A binder at this site on the head completion protein from Sphingomonadaceae faced a mixed surface. Charged and polar side chains sat among aromatic and small aliphatic ones on the target's helices, beside a loop with backbone groups available for hydrogen bonds. The problem was to cover the nonpolar patches while giving the polar groups suitable neighbors.

Target sequence: MSGFITTPPAPASPADSSVSVDDWFPAIDVNDVRDKLRIGEGVVTHERLVGAIEGAIITALRHLHDWRSAWAASGADDLAAIDDVSIGGRKRSVVIWERIIRYYAAAEIADTHRDLVATDQANIRGENERLTADDYRRMAHNAVSDLLSIGADKPVPRNRVSLL

Starting minibinder: SREFEEFFESKMRRLRELQELVERGEATEEQLERLRREFSEELLRALQEAKEAGDKEALAERLQAGAQFEAFLYSVRAEYERRRAQQ

Here is the predicted structure of the unmutated complex.
């Protein structure tokens, strides 16, 4: 029975594939990213997706490293610990972190695989217009701002001065 | 805490000035990195001091200030990178 189910196409990504960062940020589930971005298995290989996720993490950490260091210095043991808000049984901070990585990874894929899908028909009419790399970066930037705002009970707008 | 408040106000003012330089296309990577480093180093020191003193109010206030600075710095850096990519 087992030998009968070993058919030719390798899975797009192995089960339980993840990309680790460190003990403070949660690892990124590769299959979750593939599922949420609806990346066809024949379009992006496992290795290319992992590379995009790794690039996304590097990009995100450029913006988050100092912020994370401040939270760690204050005694937070991990990303989940900084947030009291839960969404669907998961800490809001973790949900936002996963969105940041997903959107930066999508931007990497859009930039890197433009030539692989650059047929006349690949980018036509879809019912959902395909997002550009810049669209994904904008979405990632918004998510980074949301994450940075956790712990700011009274966020100060960029131009806010004392209102007294 | 007054020392920290003066530090925070000074760095926020410098960040607004840097934002204006970015909008004029006159900012440099070195200016962004120096401001980031100066703020980060002093914030970490100030957080450690509040934690060692057991001063939970100061700790919370300094975390909030840090989050505000980092959010603003992020928006300034994003605009800087966007303008560089358009050249």
């Amino acid at each position: 029975m087992s030998g009968f189910i070993t058919t030719p196409p390798a899975p797009a990504s192995p089960a339980d594939s993840s990309v680790s960062v460190d003990d403070w940020f949660p690892a990124i589930d590769v299959n979750d990213v593939r599922d949420k971005l609806r990346i066809g298995e024949g379009v992006v290989t496992h290795e290319r997706l992992v590379g995009a996720i790794e690039g996304a993490i590097i990009t995100a950490l450029r913006h988050l490293h100092d912020w994370r260091s401040a939270w760690a210095a204050s005694g937070a043991d991990d990303l989940a610990a900084i947030d009291d808000v839960s969404i669907g049984g998961r800490k809001r901070s973790v949900v936002i972190w996963e969105r940041i990585i997903r959107y930066y990874a999508a931007a990497e894929i859009a930039d890197t695989h433009r030539d692989l899908v650059a047929t006349d028909q690949a980018n036509i009419r879809g019912e959902n217009e395909r997002l550009t790399a810049d669209d994904y970066r904008r979405m990632a930037h918004n998510a980074v701002s949301d994450l940075l705002s956790i712990g700011a009970d009274k966020p100060v707008p960029r131009n806010r001065v004392s209102l007294l | 805490s007054r020392e920290f408040e003066e530090f925070f106000e000074s760095k926020m003012r410098r960040l607004r000035e840097l934002q204006e330089l970015v909008e004029r296309g006159e900012a440099t990577e070195e200016q962004l990195e120096r401001l980031r480093r100066e703020f980060s180093e002093e914030l970490l020191r100030a957080l450690q001091e509040a934690k060692e003193a057991g001063d939970k109010e100061a700790l919370a206030e300094r975390l909030q200030a840090g989050a505000q600075f980092e959010a603003f710095l992020y928006s300034v850096r994003a605009e800087y990178e966007r303008r560089r990519a358009q050249q």

The starting design was the first parent, and it met the target through its second and third helices. All structures and binding effects described here were computed, and none was checked by experiment.

The first mutant combined Q19→V and L59→F, and its predicted binding fell sharply. Binder Q19 had made no steady contact, while L59 had rested on target S74. The mutant could not be placed reliably on the target. A phenyl ring may have fitted poorly beside that serine, but the two mutations were not separated.

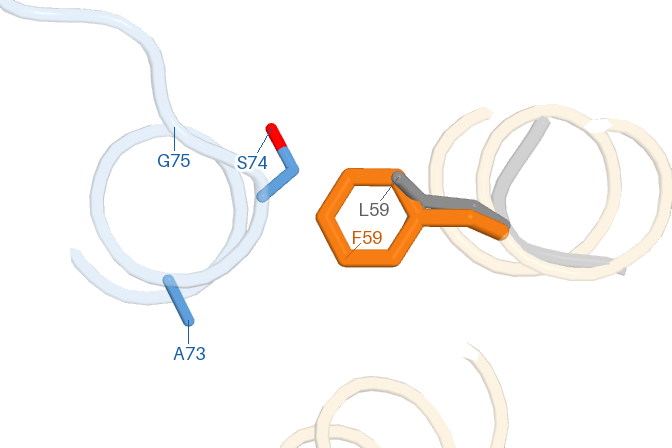
L59→F overlaid on the parent's pose near target A73, S74 and G75, with the old side chain gray, the new one orange and target residues blue. In every panel, a dashed line is a polar contact in that particular model; the text goes by what most predictions agree on, which may be fewer bonds.

Q64→V with E81→K probably made a much worse binder. In the parent, Q64 had touched target A152 and E81 had formed a salt bridge with target R62. Lysine reversed that charge, and valine removed a polar amide from beside the loop. Either might explain why no dependable complex emerged.

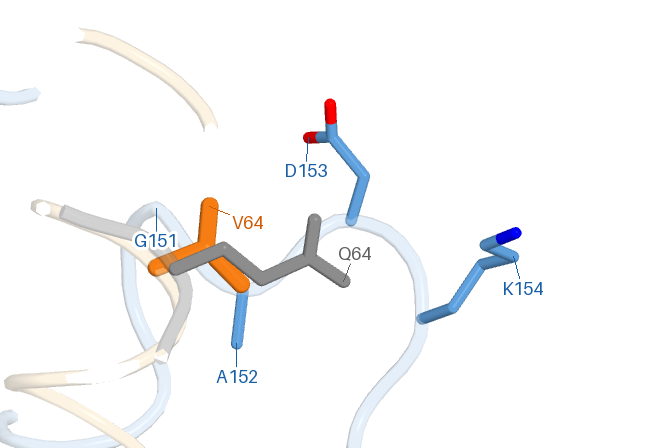
Q64→V overlaid on the parent's pose beside target G151, A152, D153 and K154.

When R16→W and L63→Y were introduced, modeled binding was greatly weakened. Binder R16 had lacked a steady partner, but L63 had nestled against target A70, W71 and S74. The mutant's position was uncertain, so it could only be inferred that tyrosine was a poor match for the space leucine had filled.

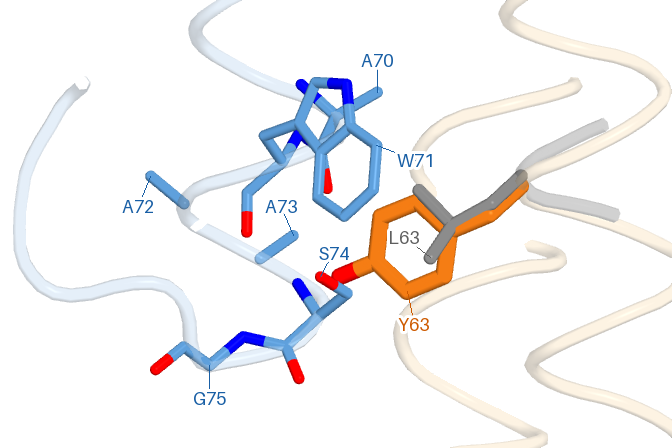
L63→Y overlaid on the parent's pose near target A70, W71 and S74.

With L63→R and Y74→N, predicted binding deteriorated severely, and no convincing pose was found. Binder Y74 had lain against target H63, H141, V144 and L148, hydrogen bonding to Y104 and the H141 backbone. Asparagine offered neither its reach nor its ring, while arginine brought charge to the largely nonpolar patch under L63.

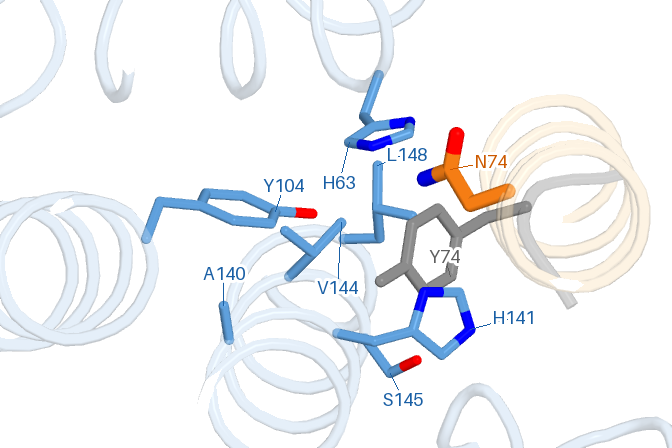
Y74→N among target H63, Y104, H141, V144 and L148.

Given L44→R and L59→V, the mutant was expected to fall far short of the parent. The two leucines had covered target S69 and S74, respectively. One became charged and the other shorter, which plausibly loosened the packing along that target helix, although the binder's placement was too doubtful to show it.

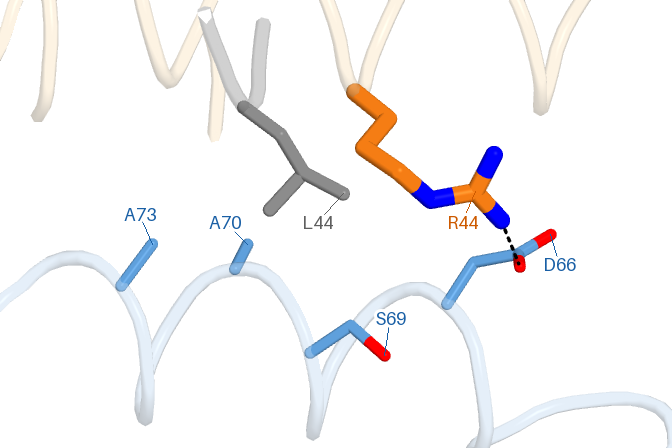
L44→R near target D66, S69, A70 and A73.

The mutant carrying F72→N and Y74→W was predicted to bind far less tightly. Binder F72 had had no steady target contact. Tryptophan kept position 74 aromatic but was bulkier and lacked the hydroxyl, so it may not have suited the surroundings of target H141 and Y104. No reliable pose was available to confirm this.

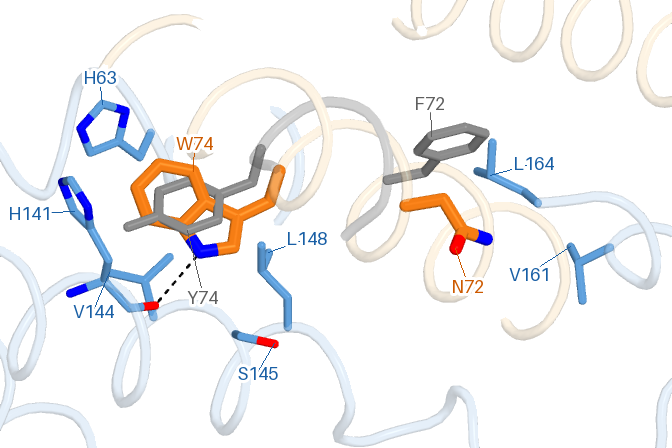
Y74→W and F72→N with target H63, H141, V144 and L148.

E70→F and F72→L moved predicted binding sharply upward. Binder E70 had touched target W67 while holding its negative charge close to target D66. F70 lay against both, probably relieving repulsion and covering the tryptophan better. L72, like F72, made no steady contact, though its contribution was not isolated.

Elsewhere, binder Q68 reached target A152 and Y74 gained a hydrogen bond to the H141 side chain, while L63 lost its contact with target A70 and the E81 salt bridge disappeared. This mutant became the parent, carrying both mutations forward.

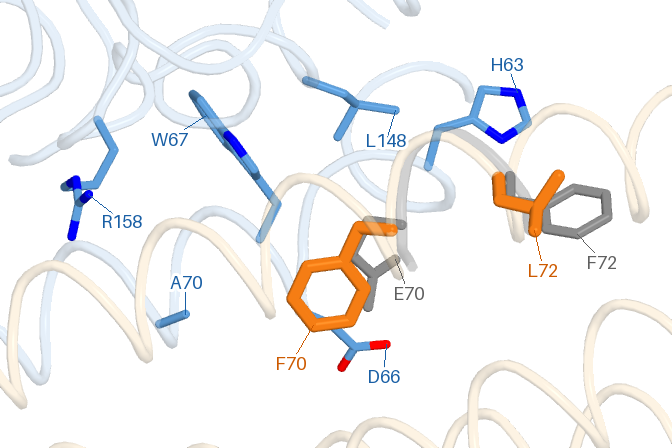
E70→F and F72→L with target H63, D66, W67 and A70.

R36→H with A60→Y probably gave a much poorer binder. Binder R36 had formed a salt bridge with target D66, whereas the mostly neutral histidine made a hydrogen bond instead. Y60 only grazed target P155 and V156, much as alanine had grazed K154, and binder Q68 left target A152. A charge pair had apparently been given up for little new packing.

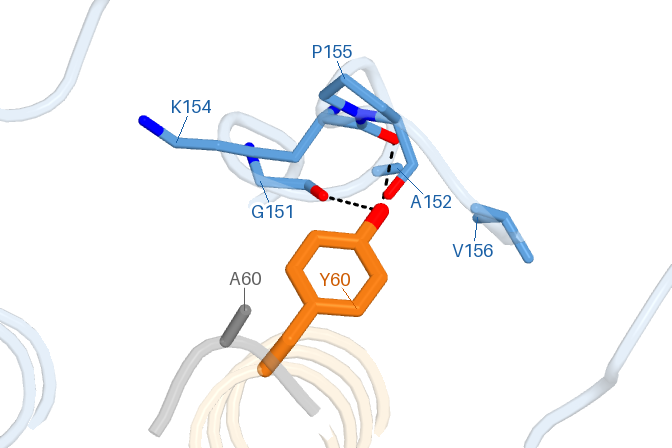
A60→Y beside target K154, P155 and V156.

Introducing L44→R and L47→F into the parent greatly weakened modeled binding. These leucines had sat on target S69 and A70, small residues that let a neighboring helix approach closely. Longer or bulkier side chains may have disturbed that fit, but the mutant had no trustworthy pose.

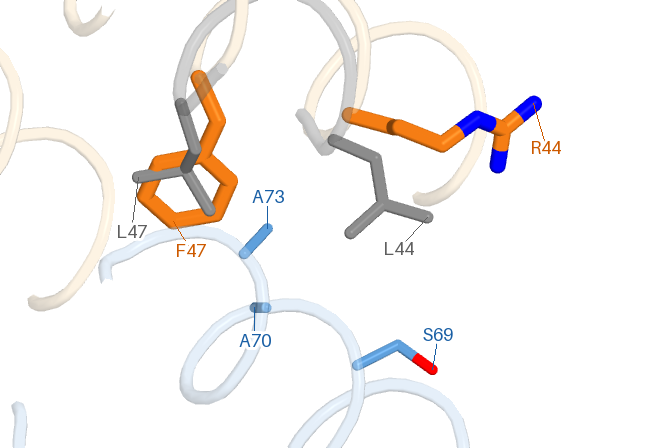
L47→F and L44→R near target S69, A70 and A73.

Under L47→A and F70→L, computed binding deteriorated steeply, leaving the binder without a well-defined position. Both mutations shrank nonpolar side chains, one over target A70 and the other over D66 and W67. Leucine, like phenylalanine, was uncharged, so avoiding repulsion at position 70 was not enough to sustain this mutant.

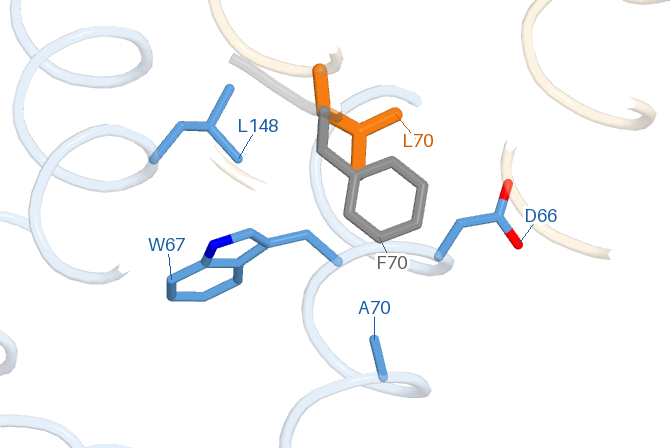
F70→L beside target D66, W67 and A70.

Given K51→Y and Q64→Y, the mutant was expected to trail the parent by a wide margin. Y51 settled on target S74 and G75, which lysine had only brushed. Binder Q64 had touched target A152 and K154, while Y64 spread over G151 through K154 and V156 and hydrogen bonded to the A152 backbone. These broader contacts did not explain the loss.

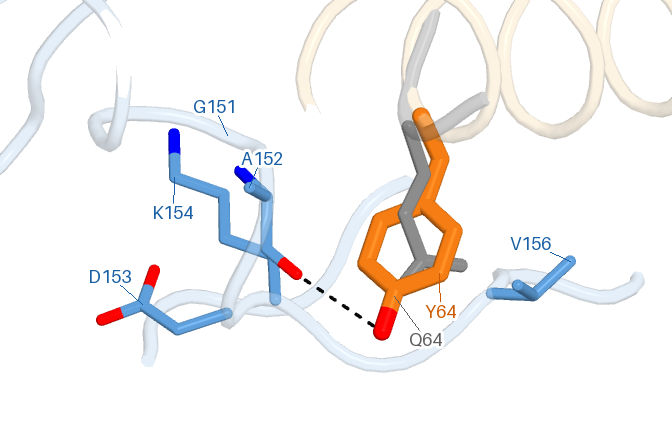
Q64→Y along target G151, A152, D153, K154 and V156.

The Q64→R, Y74→G mutant bound far less tightly in the prediction. G74 retained just a glancing contact with target L148, and R64 moved from A152 and K154 toward K154, P155 and V156. The binder shifted, bringing its L63, R77 and A78 onto target A70, H63 and H141, respectively. That apparently could not make up for the missing ring, and glycine may also have destabilized the helix.

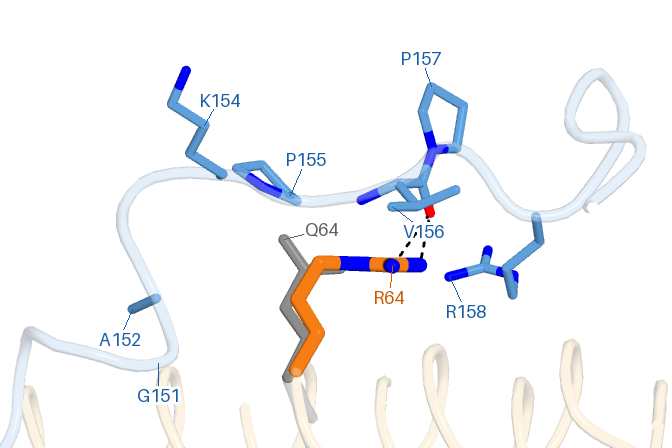
Q64→R near target A152, K154, P155 and V156.

For Q64→L and Y74→R, the direction of predicted binding was steeply downward. L64 kept target A152 but lost K154. R74 hydrogen bonded to target H63 and H141 and touched V144, yet lost L148 and the bond to Y104. Binder S40 and Q68 also left target D66 and A152. A flexible, charged chain seemed a poor substitute for a ring on this partly nonpolar surface.

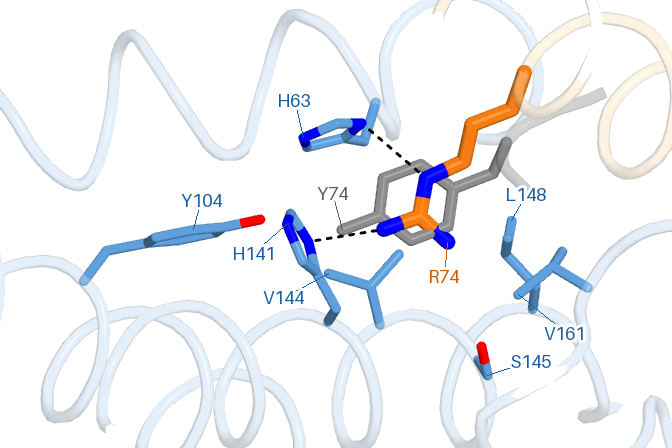
Y74→R among target H63, Y104, H141, V144 and L148.

L47→K together with K51→F probably produced a far weaker binder. Lysine brought charge to where leucine had covered the methyl group of target A70, and phenylalanine replaced a side chain that had only skimmed target A73, S74 and G75. Lost nonpolar packing at binder position 47 was a plausible cause, but the modeled complex was too uncertain to tell.

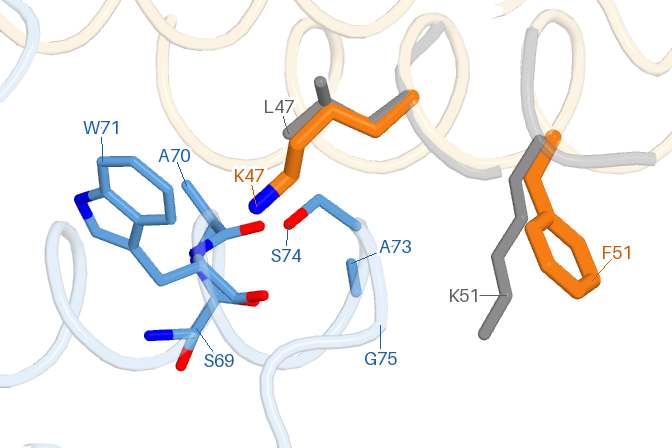
K51→F and L47→K overlaid on the parent's pose near target A70, A73, S74 and G75.

When K51→R and L59→F were introduced, predicted binding was heavily weakened, with no credible pose. Arginine preserved the charge at a marginal position, whereas phenylalanine changed the shape of the contact with target S74. Together with the earlier phenylalanine and valine mutants, this suggested a preference for leucine at binder position 59, though it was never changed alone.

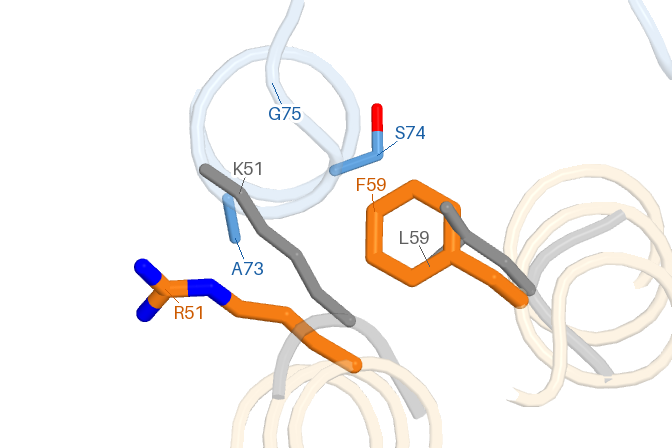
K51→R and L59→F overlaid on the parent's pose beside target A73, S74 and G75.

With L44→R and Q68→R, modeled binding deteriorated relative to the parent. R44 merely brushed target S69 and A73, where leucine had sat firmly on S69, and R68 kept glutamine's contact with target A152. Binder L43 and K51 picked up target A70 and G75. Arginine at position 44 was thus compatible with a pose, but seemed to pack less well.

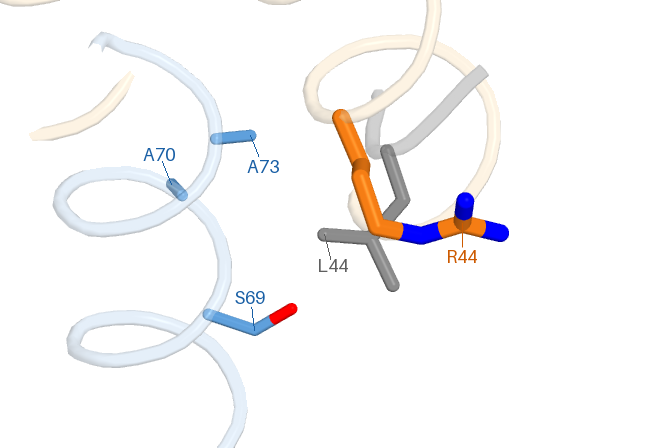
L44→R beside target S69, A70 and A73.

Given K51→Y and Y74→H, the mutant was expected to fall short of the parent. Y51 again covered target S74 and G75. H74 kept tyrosine's packing partners and added target S145, but exchanged the hydrogen bonds to the Y104 and H141 side chains for one to the H141 backbone. This was the mildest loss among mutants at position 74, perhaps because a compact ring preserved the packing.

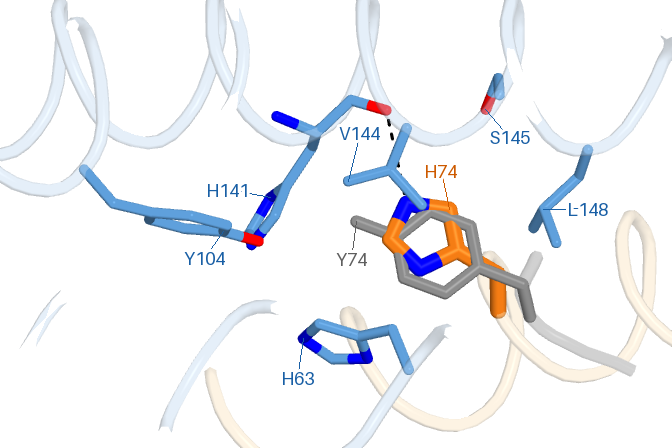
Y74→H among target H63, Y104, H141, V144, S145 and L148.

The mutant with A67→I and A78→V was predicted to bind more tightly than the parent. Binder A67 had touched target G151 and A152, while isoleucine kept A152 and reached W71. V78 rested on target H141, which alanine had scarcely reached. Both larger nonpolar side chains plausibly filled spare room, though neither was tried alone.

The pose also shifted. Binder L63 regained target A70, Q64 hydrogen bonded to the backbone of target G151 and D153, and Q68 left A152. Both mutations were kept.

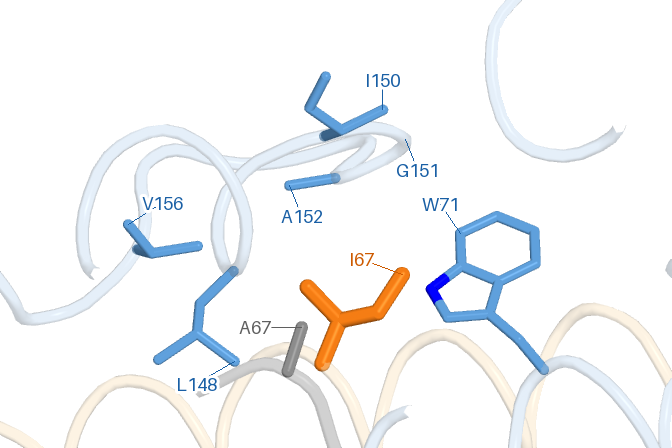
A67→I near target W71, G151 and A152.

This mutant was the best design overall. It carried A67→I, E70→F, F72→L and A78→V, had a confidently modeled interface, and was predicted to bind far better than the starting design.

Final sequence: SREFEEFFESKMRRLRELQELVERGEATEEQLERLRREFSEELLRALQEAKEAGDKEALAERLQAGIQFFALLYSVRVEYERRRAQQ

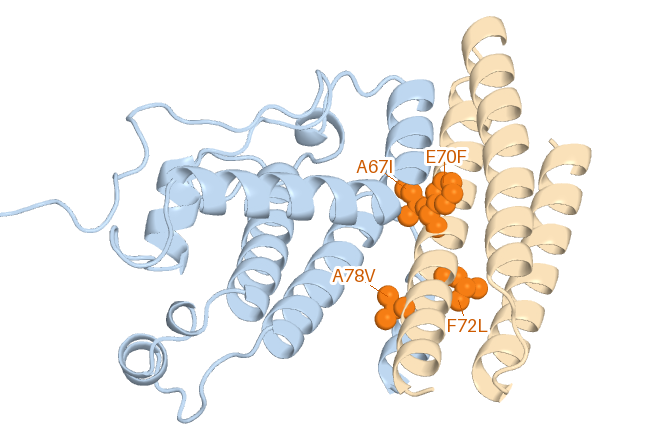
The whole final complex, with the target pale blue, the binder pale orange and the side chains that differ from the start as orange spheres.

The predictions favored an interface carried by binder helix 3. It had phenylalanine at position 70 over target D66 and W67, and tyrosine at 74 against H63, V144 and L148 with a hydrogen bond to H141. Medium-sized aliphatic side chains surrounded these rings: binder L63 and I67 at target W71, V78 at H141, and L44, L47 and L59 along the stretch from S69 to S74.

Polar groups were favored where they had partners. In the final model, binder R36 and S40 engaged target D66, Q64 and Q68 hydrogen bonded to the loop backbone, and Q19 did so to target R160. The predictions argued against an acid facing D66, charged or aromatic replacements for the contacting leucines, and substitutes for Y74 or Q64. Extra contacts alone did not ensure better predicted binding, and because mutations always came in pairs, each single-position preference remained an inference.